# Mutating a nanobody against Protein ApaG

The target is Protein ApaG: MSKDNIDIDVKTQYLAAQSSPEQQQYVFAYTITITNNGSQPVQLLNREWRITDADTKVTRVAGDGVVGQQPQIAPGESFSYTSGTVLATPVGTMEGYYGMTAEDGEAYRVAIPSFRLAVPNILH

The starting nanobody, numbered sequentially rather than by an antibody scheme, is: QLQLVESGGGLVQAGGSLRLSCTASGSTINMGWFRQGPGKEREFVAVINWDGSITYYVDSVKGRFTISRDNAKNTLYLQMNSLKSEDTAVYYCAATDFSSPDPAYWGKGTRVTVSS

Predicted starting complex, target first:
Amino acid sequence: MSKDNIDIDVKTQYLAAQSSPEQQQYVFAYTITITNNGSQPVQLLNREWRITDADTKVTRVAGDGVVGQQPQIAPGESFSYTSGTVLATPVGTMEGYYGMTAEDGEAYRVAIPSFRLAVPNILH
Amino acid sequence: QLQLVESGGGLVQAGGSLRLSCTASGSTINMGWFRQGPGKEREFVAVINWDGSITYYVDSVKGRFTISRDNAKNTLYLQMNSLKSEDTAVYYCAATDFSSPDPAYWGKGTRVTVSS
């Protein structure tokens, strides 16, 4: 199915130099790679995020595009971008959706699998 | 607040080259260039991520423009080669903060004019 042939890969990094643990500010970068394994071009329109910290506080973020773009991703091609988030705890999770359109103009969502953000070498 | 200051714009003949610079007052994840030509909407030109491992260009500048950054100087560059009259625009530096992929900070722009 062309709509379900979008693969999402996530790579995370703790940015210690930008963080202030004594002020409960833990900065993370994440790099998303979106690969179109389908047969038709797709366009990323928007994103929605649910960000959950270790105290179970949920923050929701949404917006149009990413990094000033609404990229069109051709079959067999990938689009990657890096962004960040600030957690109040040294561990948390992110999950969400990208809003997409296919060549026929039909809008649909692609799930972003839940991924963990954690300060390295943290116990529990 | 992150401050962005562009420089390097000017008048250049078609086929020529210019190098734009943008100095940021602090670090950021993504930096990029946008431009607005006469009578046009502002358009994306190029973007580079934190460590330079990811770059993208609008199709019309691929192979002619090169985006780069020097994080030690908090400076973004755009090397523009083989310039064409349609590259005439005000070029804006943009950056994201550490909590969103949206461009959050903008410079005032630097003007590039390409004469035939």

Every structure and binding effect described here is a computed prediction, not a measurement.

1. What do W50Q, Y56W and S99W do to the starting nanobody? Predicted binding is greatly reduced. Binder Y56 originally rests against target F79 and hydrogen-bonds to the backbone of target S80, while W50 and S99 only graze the surface. The mutant has no reliable pose, so the cause is unclear.

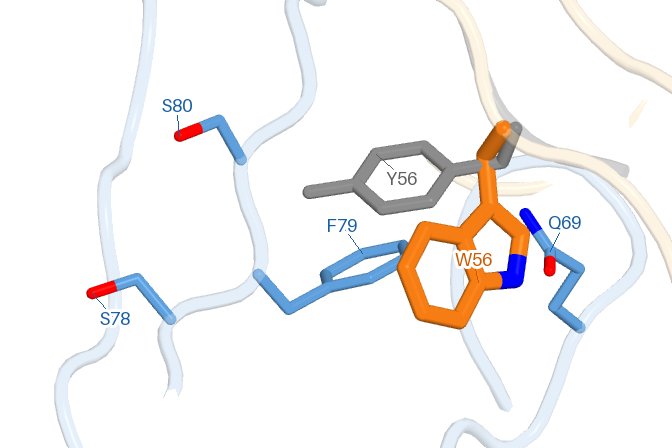
Y56W, overlaid on the earlier pose near target F79 and S80, with the old side chain gray, the new one orange and target residues blue. Throughout, dashed lines are the polar contacts of just the one model drawn; only those that persist from model to model count as bonds in the text.

2. How do I29F, I54S and S99T fare? They are predicted to be very harmful. In the parent, I29 sits against target T82 and S83, and I54 against target S80 and Y81. Enlarging one isoleucine and shrinking the other may spoil that fit, though no dependable structure emerges to show it.

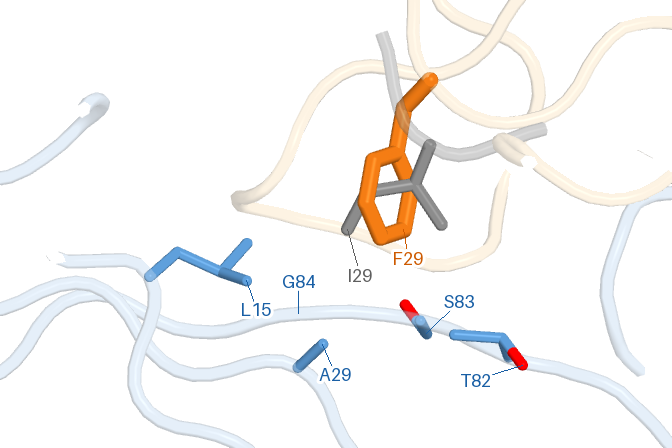
I29F beside target L15, A29, T82 and S83.

3. What about N49H, S99G and D102R? Predicted binding is sharply reduced, and the pose is uncertain. The parent's N49 hydrogen-bonds to target T82, and its D102 forms a salt bridge with target R47. Arginine at 102 would bring two positive charges together, a plausible part of the cost.

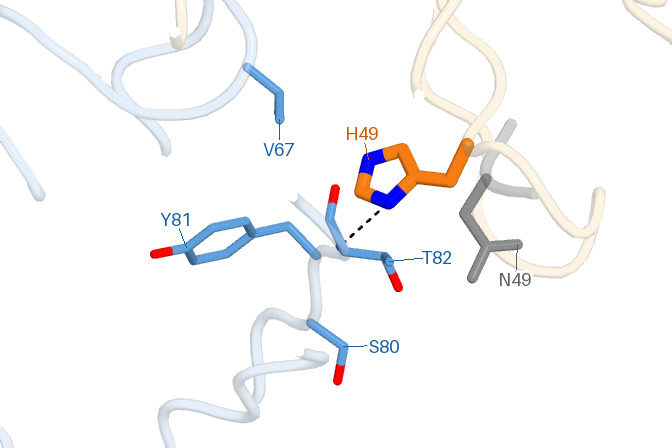
N49H near target S80, Y81 and T82.

4. What comes of W50Y, D97G and A104S? Predicted binding is improved, and this design becomes the parent. Where W50 only brushes target Q18, Y50 hydrogen-bonds to target Q13 and lies against T82, although binder P101 loses contact with target V66 and Y81. Binder positions 97 and 104 make no lasting contact before or after. The smaller, hydroxyl-bearing ring is a likely contributor, but it is not tested alone.

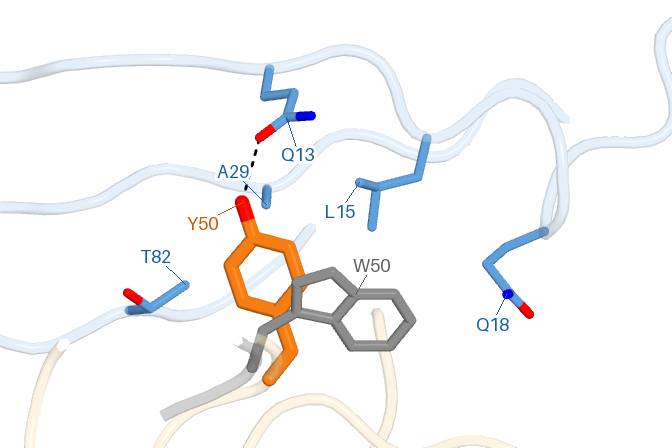
W50Y among target Q13, L15, Q18 and T82.

5. Does F98I alone make a difference? It is predicted to be very harmful. Binder F98 spans target L15, Q18 and V27, and its backbone hydrogen-bonds to that of target T85. Isoleucine keeps only the V27 contact, and binder Y50 also loses its bond to target Q13. A short, branched side chain apparently cannot cover this largely nonpolar patch.

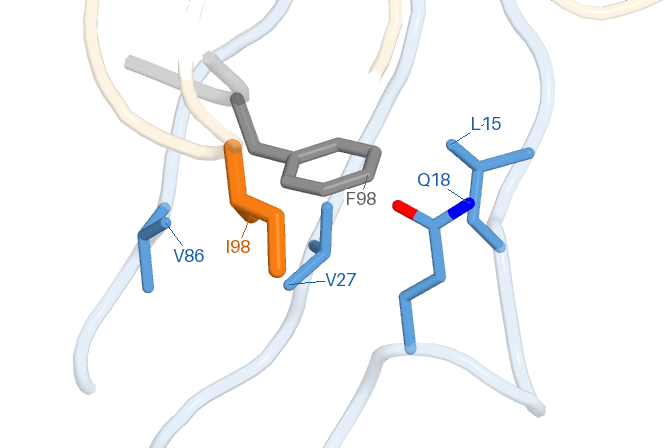
F98I facing target L15, Q18 and V27.

6. How does the parent respond to N30T, V47H and Y50S? Its predicted binding is much reduced. T30 keeps the hydrogen bond to the backbone of target T82 but loses target V67, and S50 gives up the tyrosine's contacts. H47 gains a hydrogen bond to target Q69 and packing against F79 and Y81, seemingly too little to offset the losses.

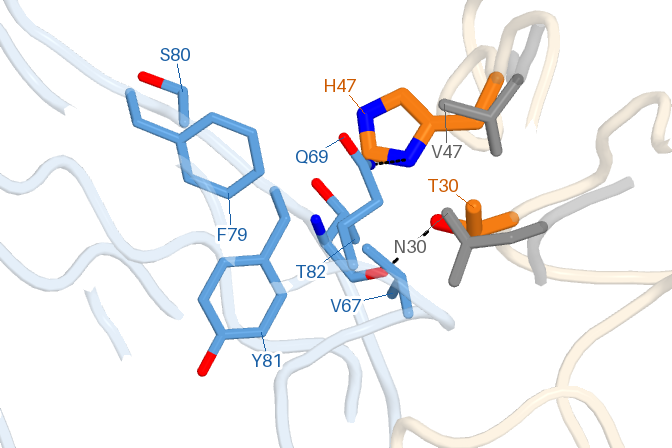
V47H and N30T with target V67, Q69, F79, Y81 and T82.

7. What happens with Y50K, I54L and F98W? The combination is predicted to be very harmful, with no trustworthy pose. Lysine removes the ring that meets target T82, and tryptophan may be too bulky for the site at target L15, Q18 and V27. Neither effect can be separated from that of I54L.

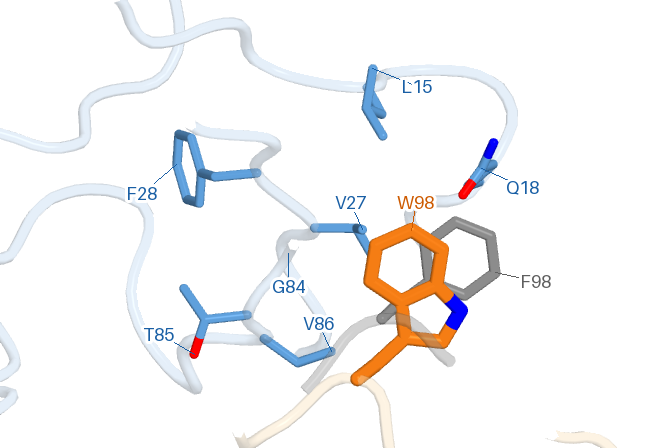
F98W beside target L15, Q18, V27 and T85.

8. And Y50L, I54Y and Y56S? Predicted binding is greatly reduced. The three parent residues together cover the target strand from F79 to T82. Reshaping them all may break that match, but the mutant cannot be placed well enough to tell.

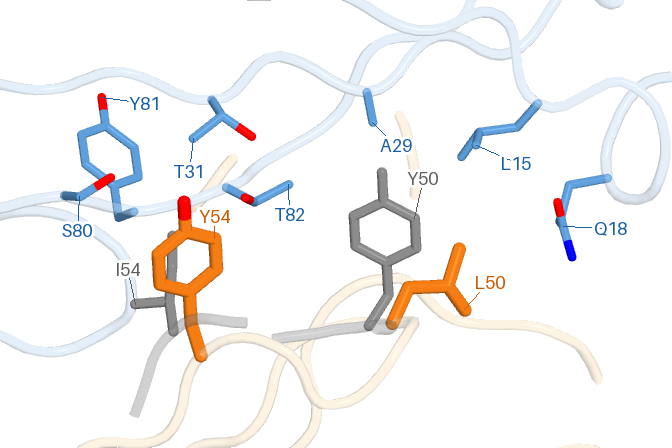
I54Y and Y50L near target L15, S80, Y81 and T82.

9. What does S99Q do by itself? It is predicted to be harmful. Binder S99 just skims target G84, T85 and V86, whereas glutamine settles against V86. That added contact does not explain the result, and shows that touching more of the target need not help.

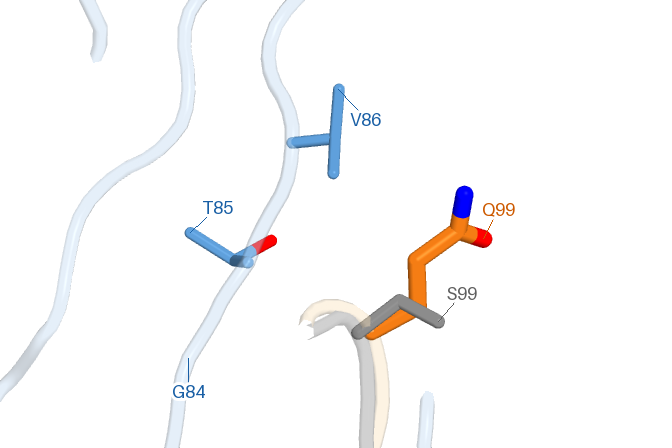
S99Q next to target G84, T85 and V86.

10. Where do Y50V, S99T and S100D lead? Predicted binding is strongly reduced, and no convincing complex forms in the prediction. Valine's side chain cannot reproduce the hydrogen bond from binder Y50 to target Q13. The two serines touch the target only lightly, but replacing them could disturb their loop.

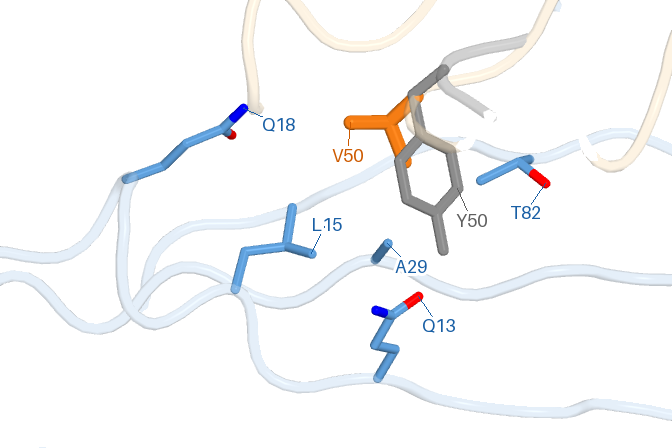
Y50V among target Q13, L15, A29 and T82.

11. What is the effect of V47I, N49D and P103F? They are predicted to be helpful, and all three carry forward. I47 reaches target Q69, which valine hardly meets, and D49 keeps the hydrogen bond to target T82. F103 covers target V67 as well as G68, while binder N30 loses its V67 contact. Larger hydrophobic side chains may suit this target loop, though no single mutation can take the credit.

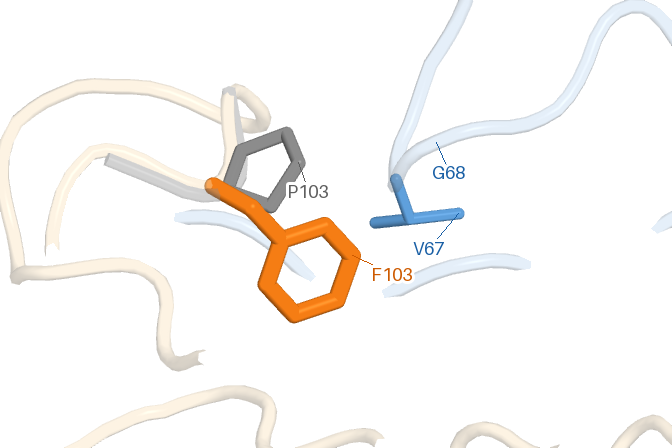
P103F beside target V67 and G68.

12. How does Y56D fare alone? Predicted binding is improved, making this the new parent. The tyrosine lies against target Q69 and F79 and hydrogen-bonds to the S80 backbone, while aspartate scarcely reaches the target. Elsewhere, binder D49 gains packing with target T82, binder Y50 gains target L15, and binder I47 trades target Q69 for V67. Removing the ring may let these neighbors seat better, since the contacts at 56 do not explain the gain.

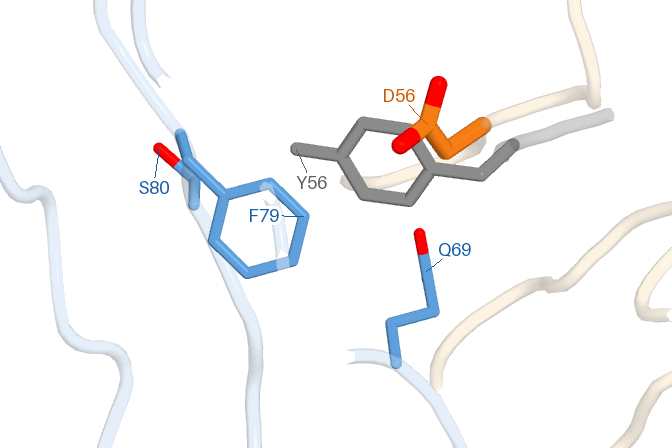
Y56D near target Q69, F79 and S80.

13. What follows from D49G? This mutation is predicted to be very harmful. Glycine loses both the hydrogen bond and the packing with target T82, and binder Y50 comes away from target L15. Asparagine and aspartate both make that bond, suggesting that a short polar side chain anchors this region.

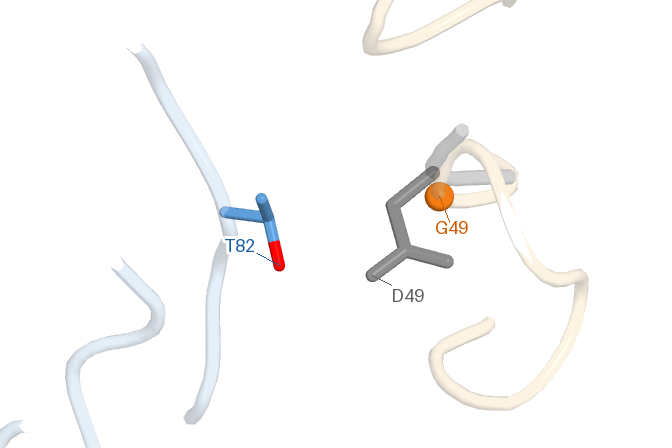
D49G opposite target T82.

14. What if S100Q, P101L and F103N come together? Predicted binding is greatly reduced, and the nanobody shifts. Binder P101 nestles against target R47, V66 and S83 and shares a backbone hydrogen bond with V67, whereas leucine meets only target V61. The backbone bond from binder S100 to target S83 disappears, as does the hold of binder F103 on target V67 and G68. Proline's rigidity may help keep this loop aligned.

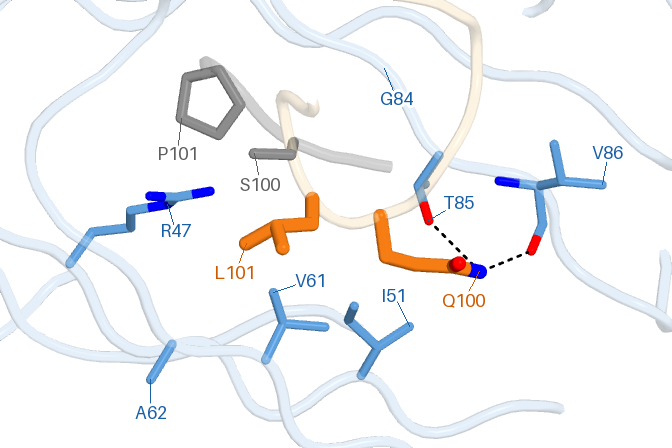
P101L and S100Q near target R47, V61 and G84, with the old binder overlaid on the new pose.

15. How do Y50W, I54D and F103T compare with the parent? They are predicted to be very harmful, and the pose moves. W50 keeps target L15 and A29 but exchanges T82 for Q13, and D54 loses target S80 and Y81. T103 leaves target V67 and G68 for a hydrogen bond to R47. Binder I29 and N30 also lose their original interactions with target T82. The polar replacements may remove packing that holds the nanobody in place.

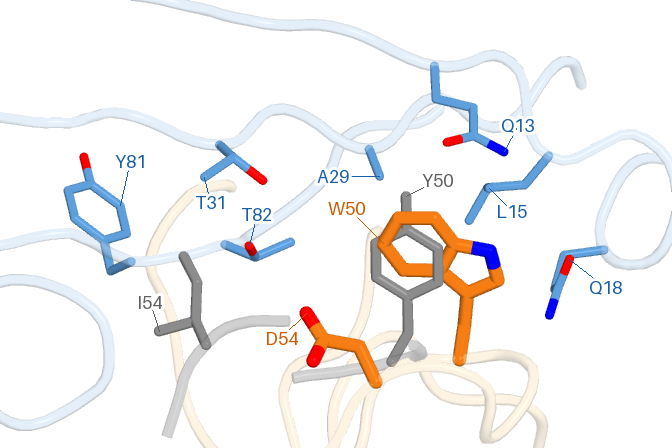
Y50W and I54D with target Q13, L15, A29, Y81 and T82.

16. What do I47L, F98N and D102S bring? Predicted binding is sharply reduced. L47 still meets target V67. N98 keeps target V27 and the backbone bond to T85 but loses L15 and Q18, and S102 cannot form the salt bridge to target R47. Losing the ring, the charge or both probably accounts for the drop.

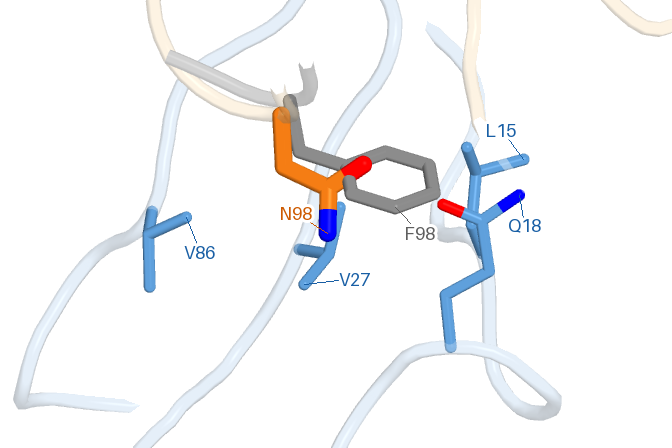
F98N facing target L15, Q18 and V27.

17. What results from D49N, I54S and F103P? The set is predicted to be very harmful, leaving no credible pose. Two mutations restore starting residues, and serine removes the hydrophobic side chain lying against target S80 and Y81. Earlier parents tolerate N49 and P103, which casts suspicion on I54S without isolating it.

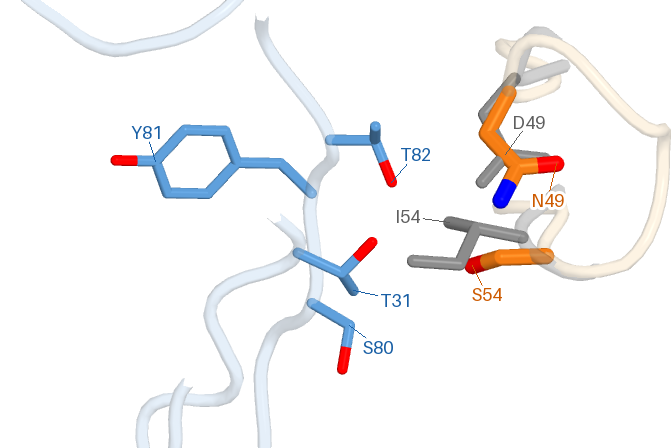
I54S and D49N beside target S80, Y81 and T82.

18. How about I29V, D49N and P101W? Predicted binding is greatly reduced, and the nanobody's placement is unresolved. Valine shortens the side chain facing target T82 and S83. Tryptophan may overfill the proline's site at target R47, V66 and S83, though the individual effects are unknown.

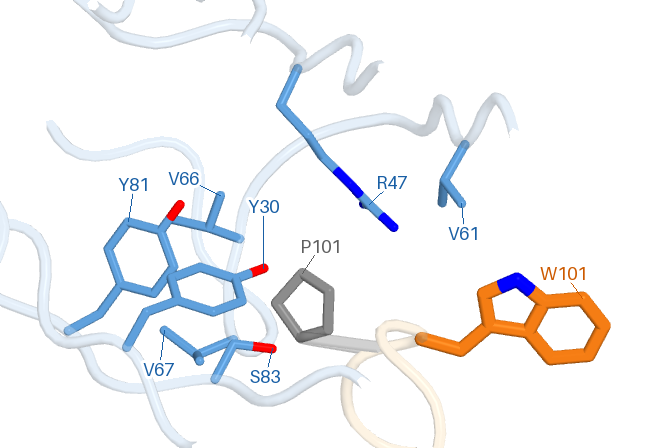
P101W, overlaid on the earlier pose near target R47, V66, V67 and S83.

The best overall is design 12, whose predicted binding is greatly improved over the start and whose interface is modelled with confidence. It carries V47I, N49D, W50Y, Y56D, D97G, P103F and A104S: QLQLVESGGGLVQAGGSLRLSCTASGSTINMGWFRQGPGKEREFVAIIDYDGSITDYVDSVKGRFTISRDNAKNTLYLQMNSLKSEDTAVYYCAATGFSSPDFSYWGKGTRVTVSS

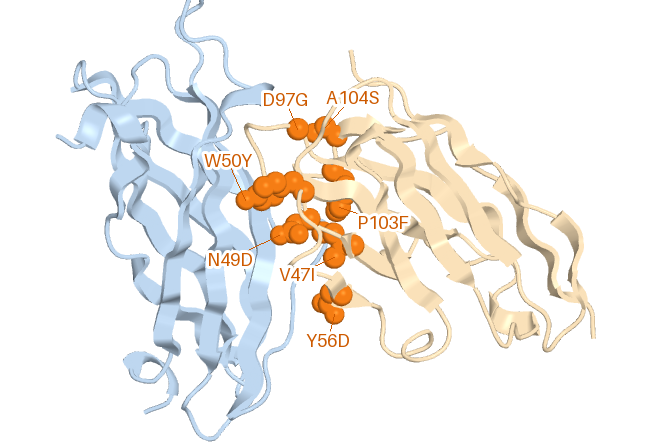
The final complex, with the target pale blue, the binder pale orange and side chains that differ from the start as orange spheres.

What does ApaG want from a binder? Along the target strand from S80 to S83, the predictions favor hydrophobic side chains at binder positions 29 and 54, with N30 and a short polar residue at 49 hydrogen-bonding to target T82. Binder Y50 links that strand to target L15 and A29, and binder F98 covers target L15, Q18 and V27. Around the target loop from V66 to Q69, they favor nonpolar packing from binder F44, I47, P101 and F103, with an acidic residue at 102 paired to target R47.

Single mutations give the firmest guidance: the predictions prefer phenylalanine to isoleucine at 98, aspartate to glycine at 49, serine to glutamine at 99, and aspartate to tyrosine at 56. More tentatively, the combined mutations argue against small polar residues at 54 or 103, bulky replacements for P101, and removing or reversing the charge at 102.